Client: The target is a peptidyl-prolyl cis-trans isomerase from Actinomycetota: MEAVSATSGQKPEIEFPDGPPPADLVITDLVVGDGAEAVPGGTVEVHYVGVEFDTGDEFDSSWGRGESIEFPLRGLIQGWQDGIPGMRVGGRRQLVIPPEQAYGPAGGGHRLSGKTLIFVIDLLATR

The starting nanobody, numbered sequentially, is: DVQLQASGGGSVQAGGSLRLSCVASQNVLDSYEMGWYRQVPGSQRERVALIYSIGIIYAGSVEGRFTISRDNAKNSIYLQMNNLKPEDSAVYYCRAYKYKDYWGQGTQVTVSS

Consultant: Every structure and outcome here comes from computational prediction, and none is a laboratory measurement.

Client: The first mutant swaps Glu33 to Asp in the nanobody's CDR1. Glu33 forms a salt bridge with target Arg65 but lies near the like-charged Asp60. What happens?

Consultant: Predicted binding is unchanged, though the mutant has no reliable pose, so the shorter acid's contacts are uncertain. The starting design remains the current lead.

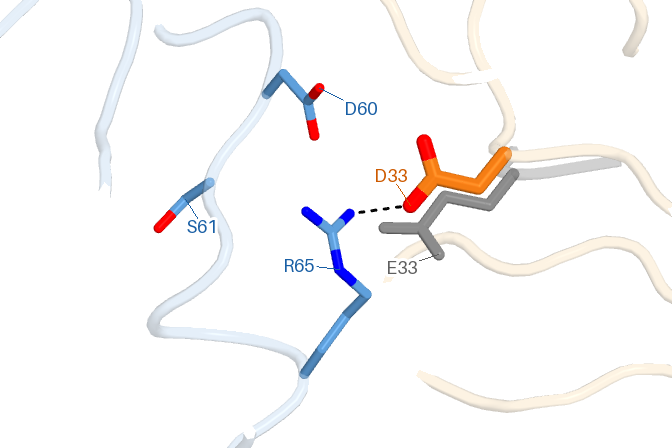
Glu33 to Asp near target Asp60, Ser61 and Arg65, with the old side chain gray, the new one orange and target residues blue. Each close-up shows one of several predicted models, with close polar atoms joined by dashes; the discussion ignores those that don't recur across predictions.

Client: What about Asp30 to Trp, with Ile56 to His and Ile57 to Leu in CDR2? Asp30 touches target Arg111 and makes a backbone hydrogen bond to it, Ile56 grazes Gly75, and Ile57 rests on Phe71 and Pro72.

Consultant: Predicted affinity holds steady, so none is kept. Trp30 lies against target His110 and Arg111, His56 bonds backbone to backbone with Gly75, and Leu57 keeps the same partners. Glu33 loses its salt bridge, so gains and losses may cancel.

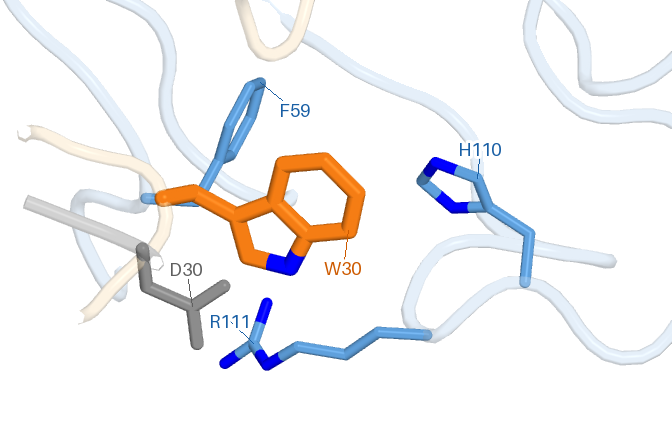
Asp30 to Trp near target Phe59, His110 and Arg111, with the old binder overlaid on the new pose.

Client: And Ser31 to Gln? This CDR1 serine only brushes target Arg111.

Consultant: The predicted effect is neutral, and the serine stays. Glutamine also just brushes Arg111, so extra length alone seems to add nothing.

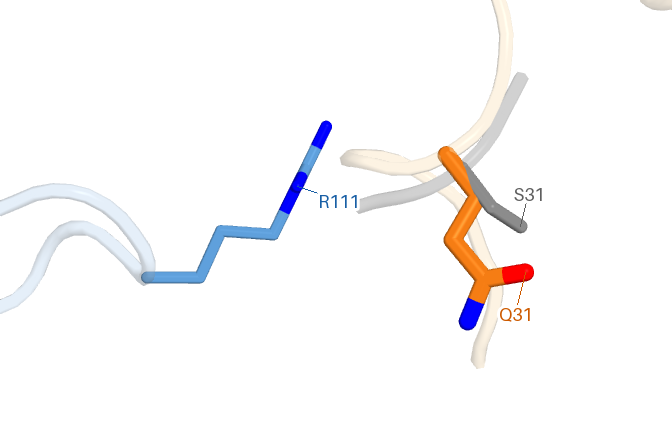
Ser31 to Gln beside target Arg111.

Client: Now take Glu33 to Asp, Ser53 to Tyr and Ile54 to Trp. Besides Glu33's salt bridge, CDR2's Ser53 hydrogen-bonds to target Asp60 and Tyr103, while Ile54 nestles among Phe71, Leu76, Ile77, Trp80 and Phe119.

Consultant: Predicted binding is reduced, and no dependable pose emerges. Asp33 alone was neutral, which suggests the large rings crowd a snug site, but neither can be singled out.

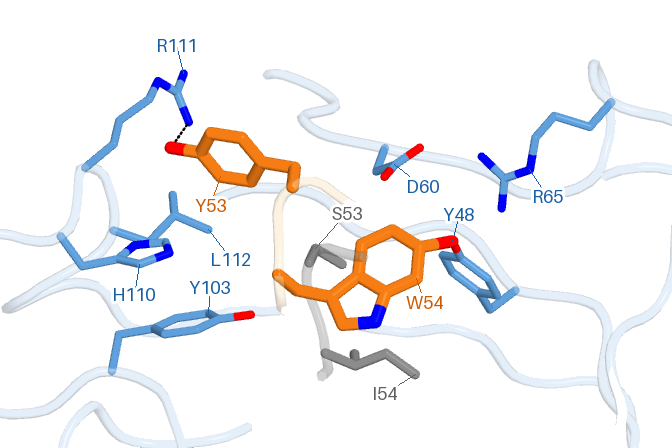
Ser53 to Tyr and Ile54 to Trp among target residues including Tyr48, Asp60 and Tyr103.

Client: How does Met34 to Val fare? This CDR1 residue has no lasting contact with the target.

Consultant: It leaves predicted binding unchanged and is not adopted. Valine makes no steady contact either, as expected for a side chain that probably faces into the nanobody.

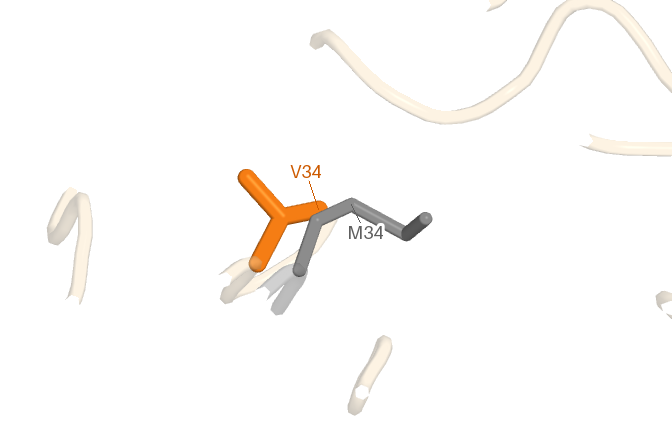
Met34 to Val, with no target residue near enough to show.

Client: What of Gly55 to Asp, where CDR2 skims target Gly75 and Leu76?

Consultant: Predicted affinity decreases, so glycine stays. The pose is too uncertain to read, but a charged side chain may fit poorly beside this hydrophobic patch, or the turn may need glycine's backbone freedom.

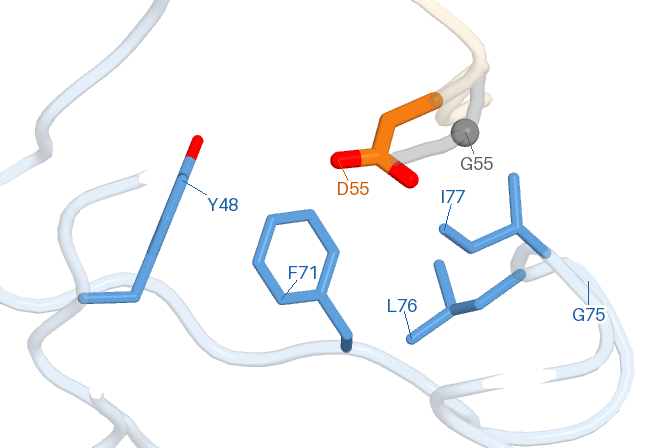
Gly55 to Asp overlaid on the earlier pose, near target Phe71, Gly75, Leu76 and Ile77.

Client: And Leu29 to Phe in CDR1? The leucine has no lasting target contact.

Consultant: Predicted binding is greatly improved, making this the current lead. Phe29 takes over from Asp30 in making a backbone hydrogen bond to target Arg111. Nanobody Tyr32 gains contacts with Glu58 and Phe59, and Glu33 is no longer close to Asp60. The ring may act indirectly, by resettling the loop.

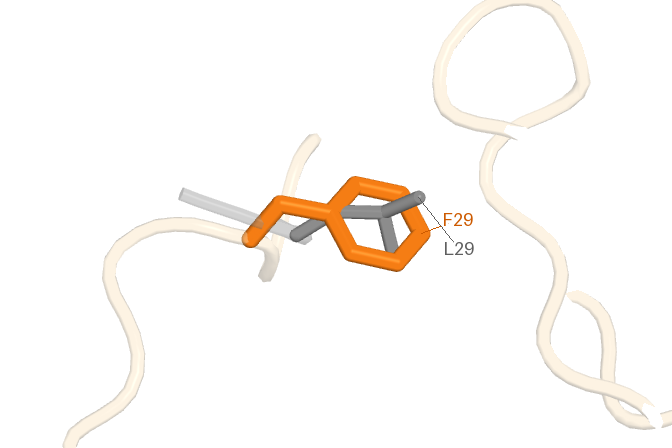
Leu29 to Phe, with no target residue within drawing range.

Client: With Phe29 in place, what does Asp30 to Pro do? Asp30 now only grazes target Phe59 and Arg111.

Consultant: The predicted effect is strongly negative, so it is set aside. Pro30 leans on Phe59, but the pose shifts, and both the Phe29 bond to Arg111 and Tyr32's hold on Glu58 disappear. In this setting, proline's rigidity seems to disrupt the loop without enough compensation.

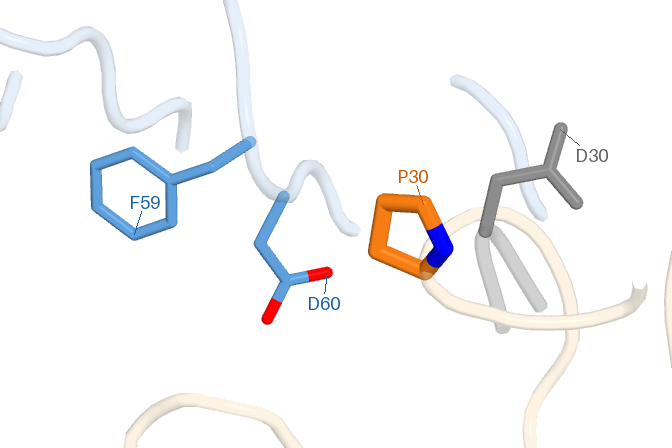
Asp30 to Pro near target Phe59 and Asp60, with the old binder overlaid on the new pose.

Client: Consider Phe29 to Gln, Tyr32 to Leu and Tyr97 to Gln. Phe29 bonds to target Arg111, Tyr32 lies along Glu58 through Ser61, and Tyr97 in CDR3 rests on Arg65 and bonds to its backbone.

Consultant: Together they are predicted to diminish binding, and the current lead stands. Gln29 hardly reaches Arg111, Leu32 touches Ser61 and Arg65 instead, and Gln97 still bonds to Arg65. Losing the broad aromatic surfaces may be the cost, though the swaps cannot be separated.

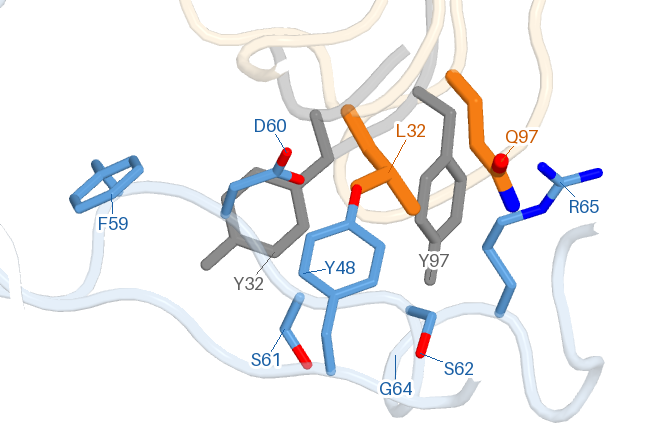
Tyr32 to Leu and Tyr97 to Gln near target Phe59, Asp60, Ser61 and Arg65.

Client: What about Tyr32 to Arg alone, where the tyrosine covers that same stretch and hydrogen-bonds to target Glu58?

Consultant: Predicted affinity decreases, so tyrosine stays. Arg32 forms a salt bridge with Glu58 and touches Asp60, but gives up Phe59 and Ser61, and Phe29 loses its bond to Arg111. An exposed charge pair apparently cannot replace the ring's packing.

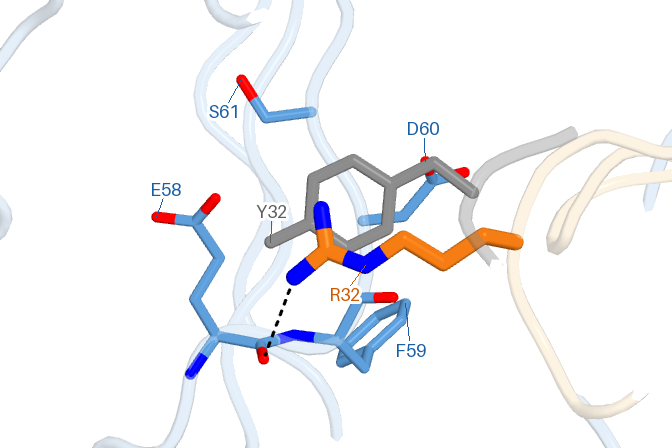
Tyr32 to Arg beside target Glu58, Phe59, Asp60 and Ser61.

Client: Suppose we combine Asp30 to Pro, Glu33 to Val and Ile56 to Pro. Asp30 grazes target Phe59 and Arg111, Glu33 pairs with Arg65, and Ile56 has no steady partner.

Consultant: Predicted binding is improved, and all three enter the current lead. In a shifted pose, Pro30 sits against target Phe59, Arg111 and Leu112, Val33 rests on Arg65, and Pro56 skims Gly75 and Leu76. Phe29 gains His110 and nanobody Tyr52 gains Arg65, although the hydrogen bonds from Phe29 to Arg111 and Tyr32 to Glu58 go. Broader packing may outweigh those losses. Since Pro30 alone was unfavorable, its effect seems to depend on its companions.

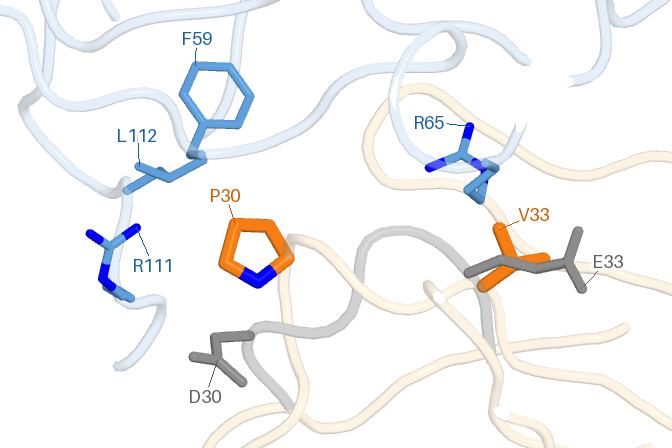
Asp30 to Pro and Glu33 to Val near target Phe59, Arg65, Arg111 and Leu112.

Client: And Ile54 to Asp? The isoleucine sits among target Phe71, Ile77, Trp80 and Phe119, bonding backbone to backbone with Ile77.

Consultant: Predicted affinity decreases sharply, with no trustworthy pose, so Ile54 is retained. Aspartate would have to shed water to enter a hydrophobic pocket with no opposite charge to meet it, which is the likely penalty.

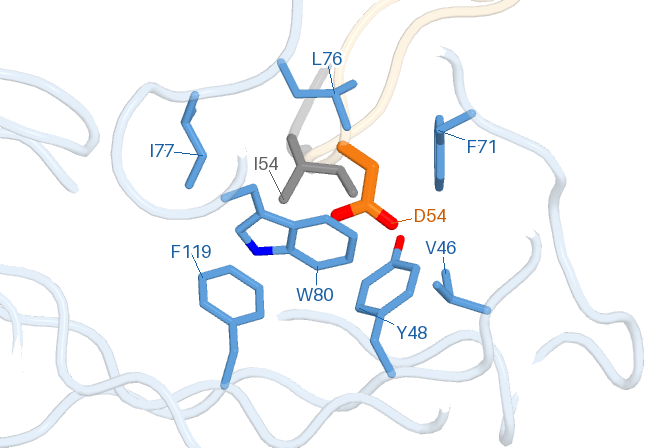
Ile54 to Asp overlaid on the earlier pose, amid target Phe71, Leu76, Ile77, Trp80 and Phe119.

Client: How about Pro56 to Ser? The proline lightly touches target Gly75 and Leu76.

Consultant: This is predicted to diminish binding greatly, so proline stays. Ser56 grazes Phe71 and Gly75, while Ile54 loses its packing against Ile77 and Pro30 leaves Leu112. Nanobody Glu63 gains a salt bridge with target Arg74, seemingly to little avail. Proline's own contacts hardly explain the change; in this design it may brace the turn that presents Ile54.

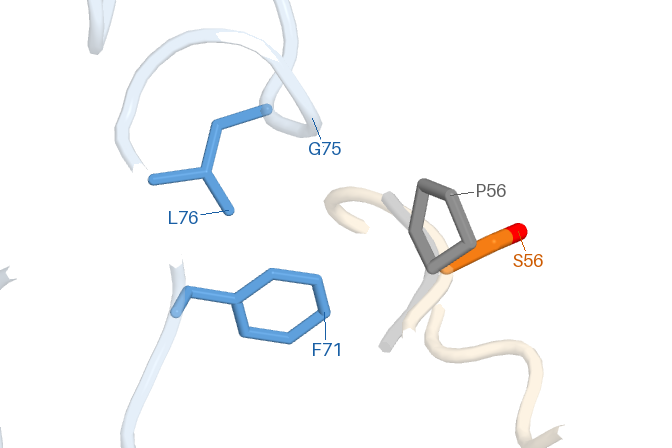
Pro56 to Ser near target Phe71, Gly75 and Leu76.

Client: What does Ser31 to Glu do? Ser31 now makes a backbone-to-backbone hydrogen bond with target Phe59.

Consultant: The predicted effect is positive, and Glu31 joins the current lead. It forms a salt bridge with target Arg111, and Phe29 gains contact with Leu112. Similarly sized glutamine made no difference, which points to the charge, although that swap was in the starting design.

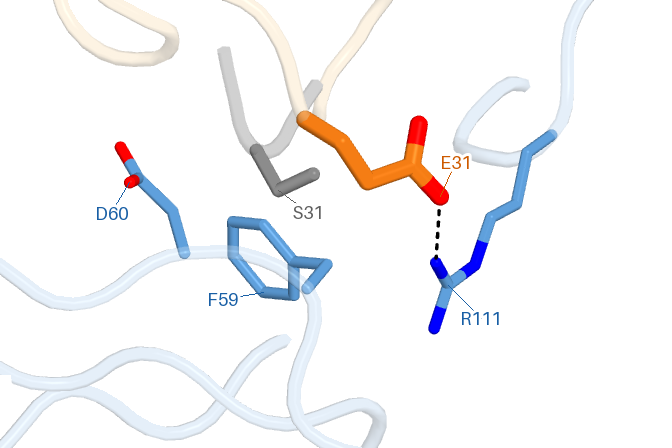
Ser31 to Glu near target Phe59, Asp60 and Arg111.

Client: And Ser53 to Arg? The serine hydrogen-bonds to target Asp60 and, through the backbone, to Tyr103.

Consultant: Predicted binding is greatly reduced, and serine stays. No reliable pose emerges. Arginine might seem a natural partner for Asp60, but there is probably too little room, which also fits the earlier mutant containing Tyr53.

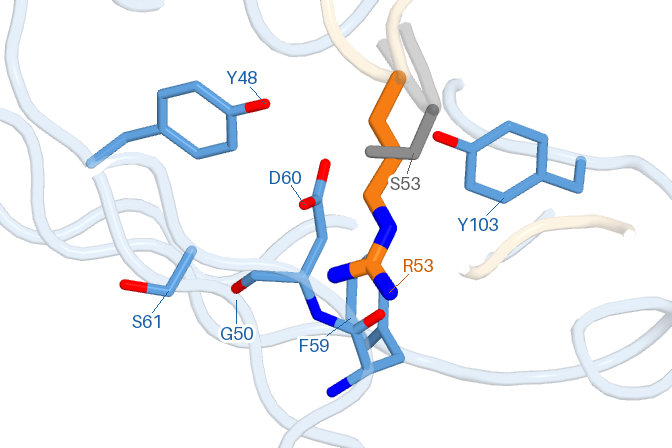
Ser53 to Arg overlaid on the earlier pose, near target Tyr48, Phe59, Asp60 and Tyr103.

Client: What about Phe29 to His, Tyr52 to Phe and Ile57 to Pro? Phe29 lies against target Tyr103, His110 and Leu112, CDR2's Tyr52 against Arg65, Ile69 and Phe71, and Ile57 against Phe71.

Consultant: Predicted affinity decreases steeply and the pose becomes uncertain, so none is kept. A more polar ring at 29, the missing hydroxyl at 52 or a constrained backbone at 57 could each contribute.

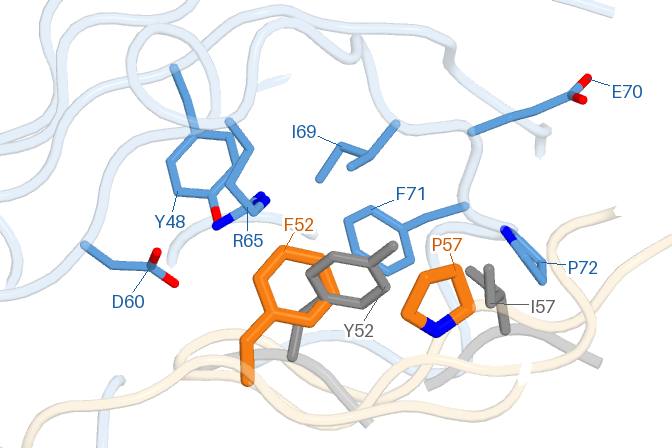
Tyr52 to Phe and Ile57 to Pro near target Arg65, Ile69, Phe71 and Pro72.

Client: Which design comes out best overall?

Consultant: The one carrying Leu29 to Phe, Asp30 to Pro, Ser31 to Glu, Glu33 to Val and Ile56 to Pro. Its predicted binding is greatly improved over the start, and its interface is modelled with confidence: DVQLQASGGGSVQAGGSLRLSCVASQNVFPEYVMGWYRQVPGSQRERVALIYSIGPIYAGSVEGRFTISRDNAKNSIYLQMNNLKPEDSAVYYCRAYKYKDYWGQGTQVTVSS

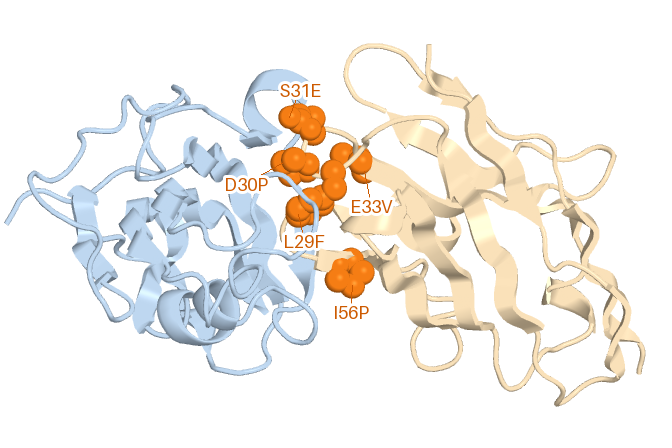
The whole final complex, with the target pale blue, the nanobody pale orange and side chains differing from the start as orange spheres.

Client: So what does this target want from a binder?

Consultant: The predictions favor a hydrophobic anchor, Ile54, in the target pocket of Phe71, Leu76, Ile77, Trp80 and Phe119. Around it, they favor a small hydrogen-bonding Ser53 at Asp60, a Gly55–Pro56 turn, and Tyr52 and Ile57 against Phe71.

In CDR1, they favor aromatic Phe29 against target Tyr103, His110 and Leu112, acidic Glu31 facing Arg111, and tyrosine over arginine at 32. Pro30 is favored in the company of Val33 and Pro56. Target Arg65 is met by packing from Val33, Tyr52 and Tyr97, with no salt bridge needed.

They argue against aspartate at 54 or 55, bulk at 53 and probably at 54, and serine in place of Pro56. A nearby opposite charge is not reason enough for a swap: it appears to help only where the new side chain fits and leaves the surrounding packing intact.